Engineer: The target is a bacterial HTH gntR-type domain-containing protein: MSGNRKAPIYVQLAETIKGRILRNEYRTGELISSAKDIEKEFEVSAITVRKATNILVQEGYLSSKQGIGTRVTRRPDDLAELKLSGNFWDWVDSALTRHLKPETHILEIVTVPCPKRIGELLKIKDDELIWRMKRVRKINGQPASFIVNHASLNLMAGVSEKHFSKQSFLNVFRDHCGVKLSGVEQSVWATVADIDISKKLEVDFGDPVFLVENTYLDSSQNPVEVSCFYFRGDKYVYKTKISF

The starting nanobody, numbered sequentially, is: DVQLVESGGGLVQPGGSLRLSCAASGRTFDIFLMGWFRQAPGKAREFVVAILVDISAGDAVSLEGRFTISRDNAKNTVYLQINSLRPEDTAVYYCASYDADSLGGRYRYNEADYWGQGTLVTVSS

Backbone model:
Amino acid sequence: MSGNRKAPIYVQLAETIKGRILRNEYRTGELISSAKDIEKEFEVSAITVRKATNILVQEGYLSSKQGIGTRVTRRPDDLAELKLSGNFWDWVDSALTRHLKPETHILEIVTVPCPKRIGELLKIKDDELIWRMKRVRKINGQPASFIVNHASLNLMAGVSEKHFSKQSFLNVFRDHCGVKLSGVEQSVWATVADIDISKKLEVDFGDPVFLVENTYLDSSQNPVEVSCFYFRGDKYVYKTKISF
Amino acid sequence: DVQLVESGGGLVQPGGSLRLSCAASGRTFDIFLMGWFRQAPGKAREFVVAILVDISAGDAVSLEGRFTISRDNAKNTVYLQINSLRPEDTAVYYCASYDADSLGGRYRYNEADYWGQGTLVTVSS
């Protein structure tokens, strides 16, 4: 293995333990394996284990108490569930979010040349002008998602920012644009926060985020709107149930 | 016919700000979009931003970054606020308008129906 192309061993170990926490191999409040057990399992020094566990303490996954051990302080079931089934109308549906009043802050509503990716999804040429809205959704005063909506200008005629202060985007779309939605083509991407996303979500550059790209279809299966949701990877888990 | 008159250009130092105005007159009822283009010396005219002209729309919409577009529907006027000006922002800024297209509803940015005379923005080096 090339040492120059890999993270240090203690970083690799930290990510391994973090992965175990995220997969519920250790539960919240549970002690992880002892430092000596970790040394044996991974064939690493005590210093390496200490460095790895300190990273996870600083990131809020672990806490240590002398004489007791190291406990898990955060696990995936503390994450807000992202439900995208049924009538998902600009909203994360979870038990946590139902107790917390979300805030939506509109950053812009503008007309721009159609971005290439959006044009491919909407079947619109890239010299064509398109409607774009950007929003940040906050939960308890903290940014939770950054949202970019694209739709044709004709579809958005007669719609203004005041409509979005009172209704969800898809309700505005249905009630004021005259479109009967029949489906969504959804792509989910793992990514990291770039400079712009990190400012919008108030996370560090390079922090994990995921992108949910929804192309909404009308009753004739024509694409009518593309919603791009950037979610903090440390606050949300994508969850679905598939029946056979 | 629609007439578009730009104003607010001038000489500015780097890091400064300008607010450009475009007042529409004439057959303004037919206007669907208003927007801004710019043309730097020796370059093609490029699209900057546009906004829907709708009687129910709000007065201001911020564009992320250094540019903010806003509208006053009562005056049929759009504004372009340019912050943190750089020498490469030196250009003639043109206002453009697009009439509602009752036949098809497709708007190509380089096919605006009406153009203003332009207003010069010079950012000193």

Analyst: Every structure and binding outcome here is a prediction, with no measurement behind it.

Engineer: The first mutant carries G58K and R108N. G58 has no steady contact, while R108 in CDR3 forms a salt bridge with target D127. Would it lose grip?

Analyst: Yes, its predicted grip loosens, so the starting design remains our template. N108 hydrogen-bonds to D127, but binder V49 loses target V110. Giving up the charge pair may be the cost, though K58 could contribute.

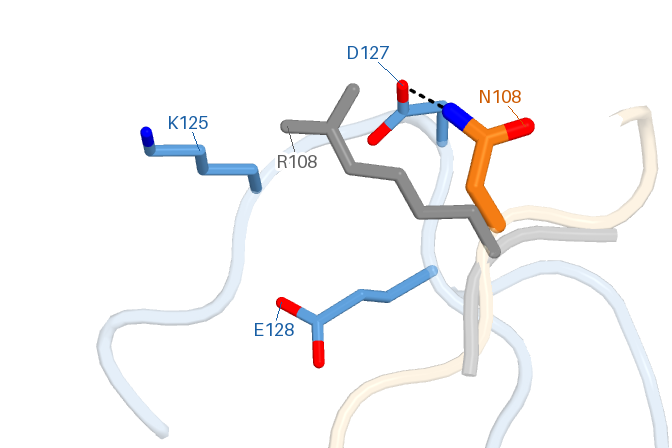
R108N, with the old side chain gray, the new one orange, and target K125, D127 and E128 blue. Throughout, dashed lines are the polar contacts of just the one model drawn; the text follows the consensus of the predictions, so the two can differ.

Engineer: At those same positions, predict what G58H with R108K does to engagement.

Analyst: Probably no change, so the template stays. H58 grazes target E161, and K108 rests against D127 without a salt bridge. Keeping a positive charge near that acid may be enough.

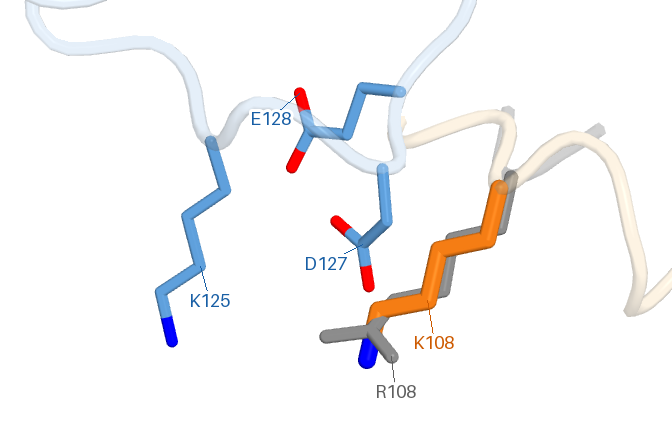
R108K beside target K125, D127 and E128.

Engineer: Next come Y107W and A112P in CDR3. Y107 pairs backbones with target L129 and touches L153; A112 has no steady partner. Keep or drop?

Analyst: Keep it as the new template; predicted binding improves. W107 retains the backbone bond and lies against target L129, L153 and N154. Its larger ring may bury more surface, or P112, still without a steady contact, may stiffen the loop.

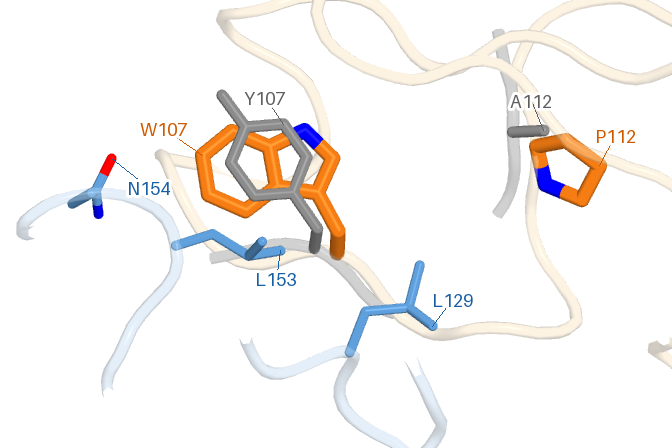
Y107W and A112P with target L129, L153 and N154.

Engineer: F32 in CDR1 touches target L153 and A157, and D54 in CDR2 hydrogen-bonds to the backbone of target G158. Might F32L with D54S make a weaker binder?

Analyst: Not weaker; it is predicted to be stronger, and becomes the template. Both new residues only brush target A157, but binder L52 now settles against it. Smaller side chains may let these loops fit better.

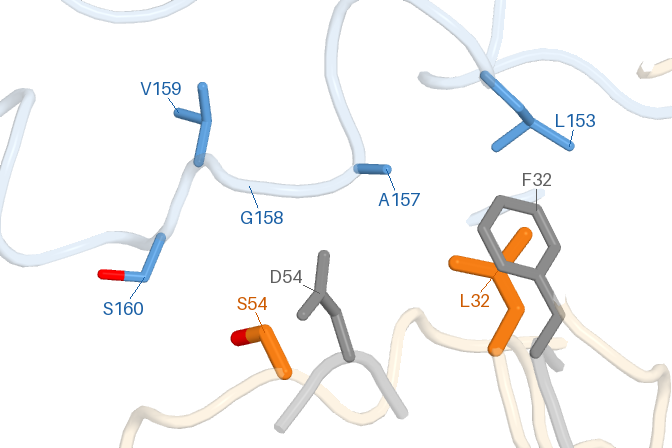
F32L and D54S with target L153, A157, G158, V159 and S160.

Engineer: In CDR3, Y98 touches target L129, while Y109 covers target P113, D127 and L129 and pairs backbones with D127. Is Y98S with Y109D worse than the template?

Analyst: Yes, far worse in the prediction, so it is dropped. No reliable bound arrangement emerges. Replacing both rings with small polar groups probably strips the hydrophobic cover from L129, and D109 would bring negative charge near target D127.

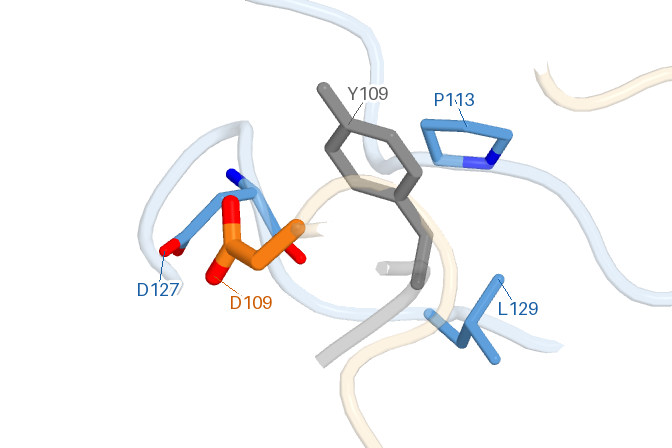
Y109D laid onto the template's pose, with target P113, D127 and L129.

Engineer: I55 and A57 in CDR2 make no lasting contact. Would a mutant with I55V and A57S lose grip?

Analyst: No, its modelled grip stays about the same, and the template stands. V55 skims target V159 and S160, and S57 skims E161, apparently too lightly to matter.

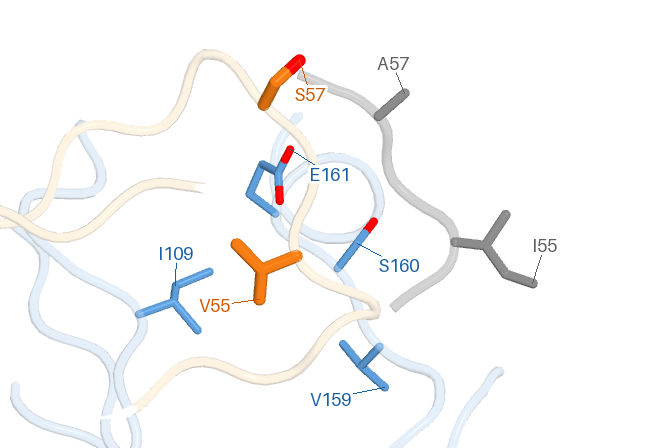
I55V and A57S, with the old binder laid onto the new pose near target I109, V159, S160 and E161.

Engineer: Predict the consequence of Y98I with R106H. Y98 leans on target L129, and R106 in CDR3 forms a salt bridge with target E128.

Analyst: Probably much weaker engagement, so neither swap is carried forward. The binder cannot be placed with confidence. Losing the aromatic ring, the charge pair or both could be responsible, since histidine is mostly neutral.

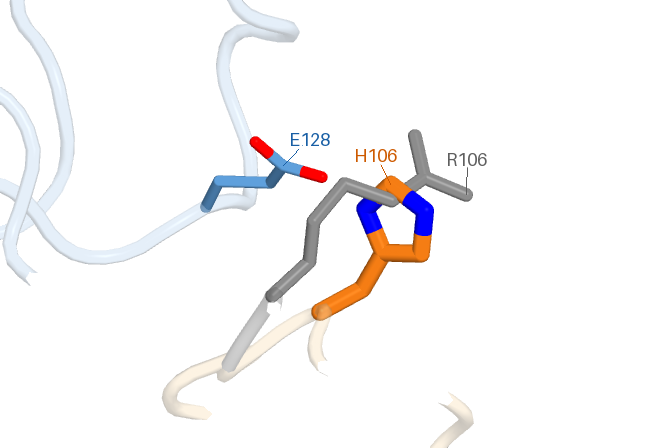
R106H with target E128.

Engineer: Would you keep or drop L32F with Y98W? L32 just reaches target A157, and Y98 touches L129.

Analyst: Either way; predicted binding hardly shifts, so the template stays. F32 regains target L153 and A157, while binder L52 loses A157 and binder G105 loses its bond to N154. W98 still covers L129, suggesting another aromatic can serve there.

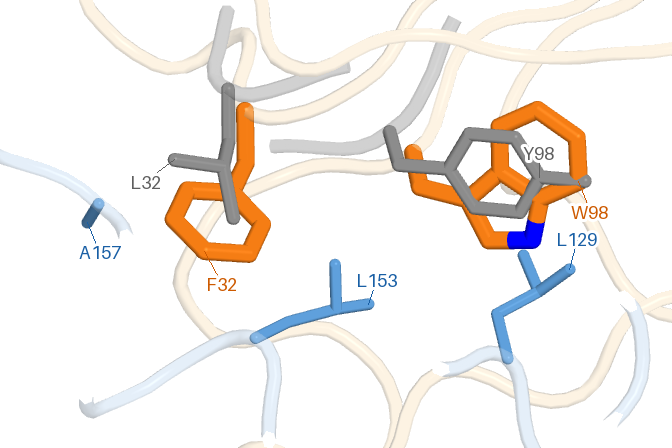
L32F and Y98W with target L129, L153 and A157.

Engineer: S54 brushes target A157, and Y109 lies across target P113, D127 and L129. I wonder whether S54G with Y109H makes a weaker binder.

Analyst: Yes, weaker by prediction, and it is set aside. H109 keeps those contacts and adds a hydrogen bond to D127's backbone, but G54 has no steady partner and binder R108 no longer presses against D127. A smaller ring or a floppier CDR2 may outweigh the extra bond.

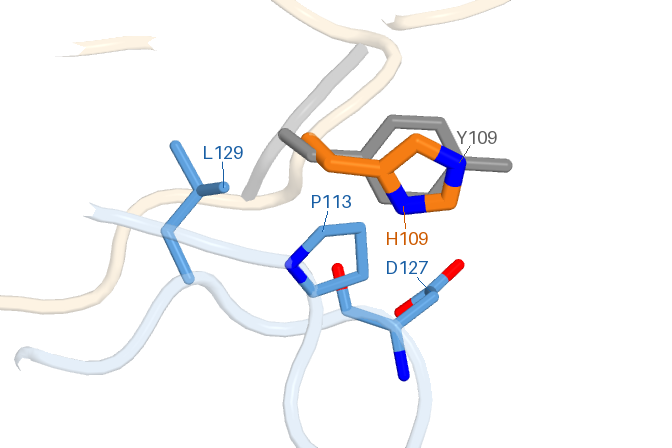
Y109H with target P113, D127 and L129.

Engineer: In CDR2, I51 grazes target I109 and T111, and D59 grazes target E161. Is I51V with D59G worse than the template?

Analyst: No, it is predicted to be better, and takes over as the template. V51 keeps the same light contacts, and G59 skims target L107 and E108. The gains lie between them: binder S54 bonds to target V159's backbone, I55 meets target I109, and S56's backbone bonds to target E161. Removing an acid near E161 and adding flexibility may let the loop settle, though the swaps come together.

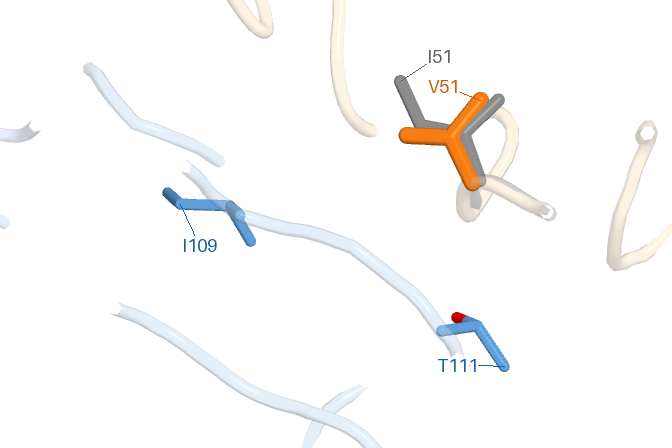
I51V with target I109 and T111.

Engineer: V53 has no steady contact, and I55 now sits against target I109 and S160. Would V53A with I55V loosen the grip?

Analyst: No, the expected grip is about the same, and the template is unchanged. A53 stays uninvolved, V55 keeps I109 but loses S160, and binder S54 gains target G158. These small changes may cancel.

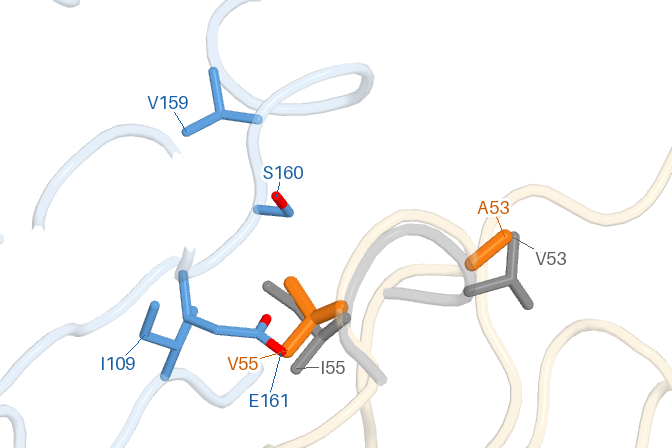
I55V and V53A with target I109, V159, S160 and E161.

Engineer: Predict engagement for R106K with W107V. R106 pairs with target E128 but sits near the like-charged K125; W107 touches target L129, L153 and N154.

Analyst: Probably no change, so we retain the template. K106 touches E128 without the salt bridge or the close approach to K125. V107 loses N154 but keeps both leucines and the backbone bond to L129, which suggests a large ring is optional here.

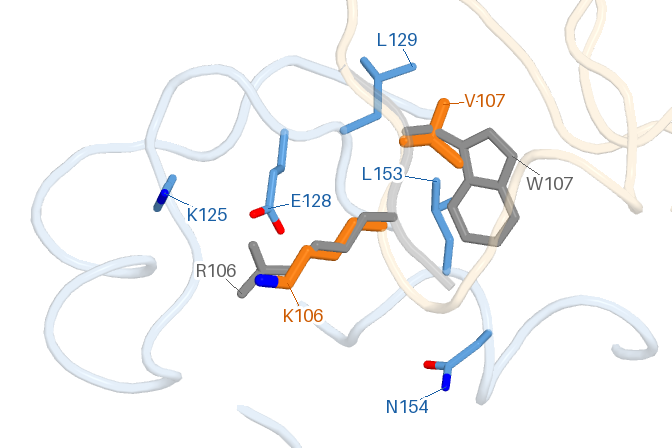
W107V and R106K with target K125, E128, L129, L153 and N154.

Engineer: V51 lightly touches target I109 and T111, and S54 hydrogen-bonds to the target backbone at A157 and V159. Keep or drop V51I with S54K?

Analyst: Drop it; predicted binding suffers. The binder shifts, I51 meets target V110, and K54 finds no steady partner. Binder I55 loses I109 and S56 loses its backbone bond to E161, despite gains in the framework. Lysine may be too long for the space serine occupies.

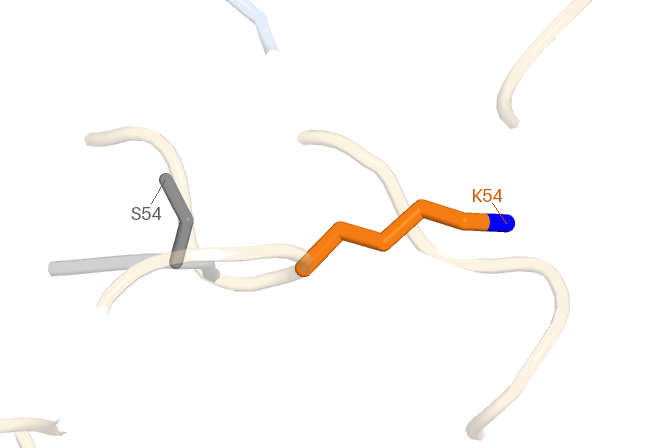
S54K, with the old binder laid onto the new pose and no target residue close enough to draw.

Engineer: Might V51I with W107Y weaken the binder? V51 grazes target I109 and T111, while W107 spans L129, L153 and N154.

Analyst: Not weaker, just equivalent in the prediction, so the template holds. I51 makes the same light contacts, and Y107 gives up only N154. Tolerance of I51 points toward S54K as the previous mutant's problem, and toward D59G as the source of the earlier CDR2 gain.

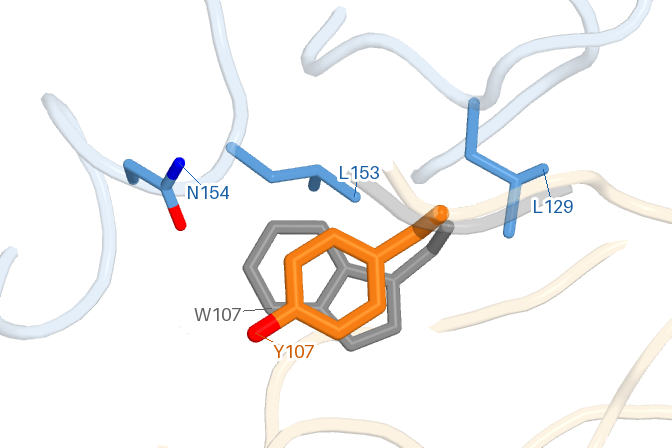
W107Y with target L129, L153 and N154.

Engineer: L32 rests on target A157, and R108 forms a salt bridge with target D127, close to K125. Is L32I with R108K worse than the template?

Analyst: No, they are computed to be comparable, and the template stays. I32 keeps A157, and K108 touches D127 without the bridge. Again, lysine seems an adequate substitute.

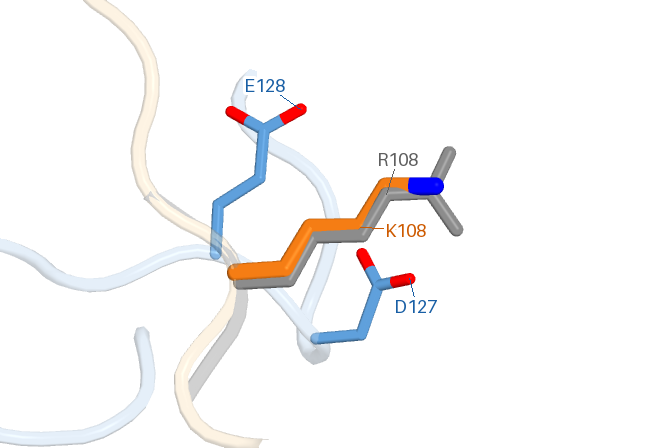
R108K with target D127 and E128.

Engineer: Y98 and W107 both touch target L129, with W107 also bonding to its backbone and reaching L153 and N154. Would Y98L with W107R lose grip?

Analyst: Yes, its predicted grip loosens greatly, and it is dropped. Neither new residue holds a steady contact, binder L33 leaves target L153, and Y109 loses its backbone bond to target D127. Arginine may suit this leucine patch poorly, and leucine may not replace the ring at 98.

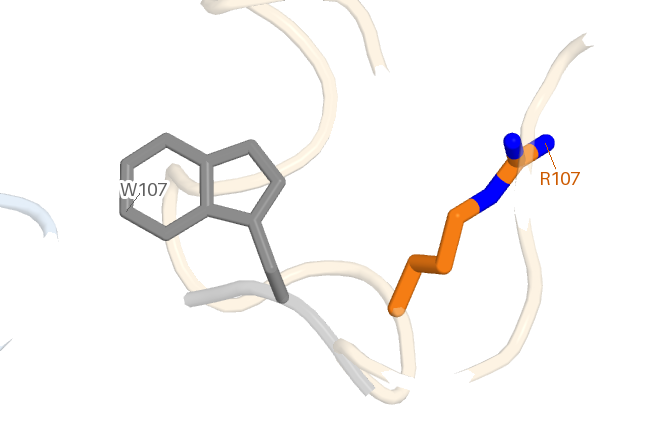
W107R, with the old binder laid onto the new pose and no target residue near enough to show.

Engineer: Which design comes out best overall?

Analyst: The template carrying F32L, I51V, D54S, D59G, Y107W and A112P is predicted to bind far better than the start, with a confidently modelled interface: DVQLVESGGGLVQPGGSLRLSCAASGRTFDILLMGWFRQAPGKAREFVVAVLVSISAGGAVSLEGRFTISRDNAKNTVYLQINSLRPEDTAVYYCASYDADSLGGRWRYNEPDYWGQGTLVTVSS

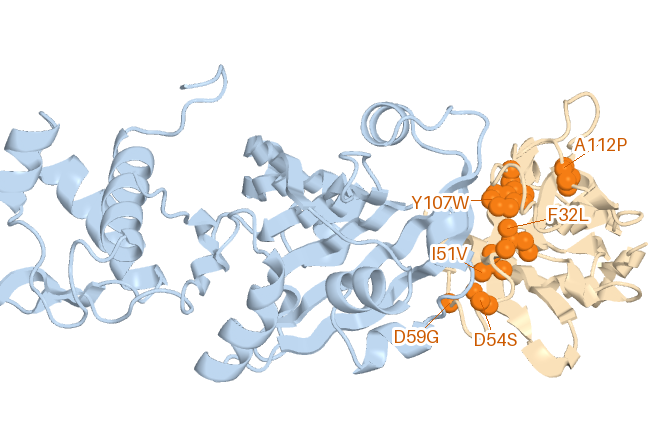
The final complex, with the target pale blue, the binder pale orange and the changed side chains as orange spheres.

Engineer: What does this target want from a binder?

Analyst: The predictions favor hydrophobic cover over target L129 and L153, supplied by binder L33, F47, L52, Y98, W107 and Y109. Backbone pairing holds binder positions 50, 107 and 109 to target T111, L129 and D127, respectively. Position 107 accepts tryptophan, tyrosine or valine, while tyrosine or tryptophan at 98 and tyrosine at 109 fare best. Arginine or lysine at 106 and 108 suits the target's acidic E128 and D127.

Near target A157 to E161, the predictions favor a hydrophobic residue at binder 32 and a close-fitting CDR2, with serine at 54, isoleucine or valine at 55, and glycine at 59.

They argue against a nonaromatic residue at 98, arginine at 107, aspartate or histidine at 109, lysine or glycine at 54, and losing the positive charge at 106 or 108. Each warning is an inference, because every mutant carries paired swaps.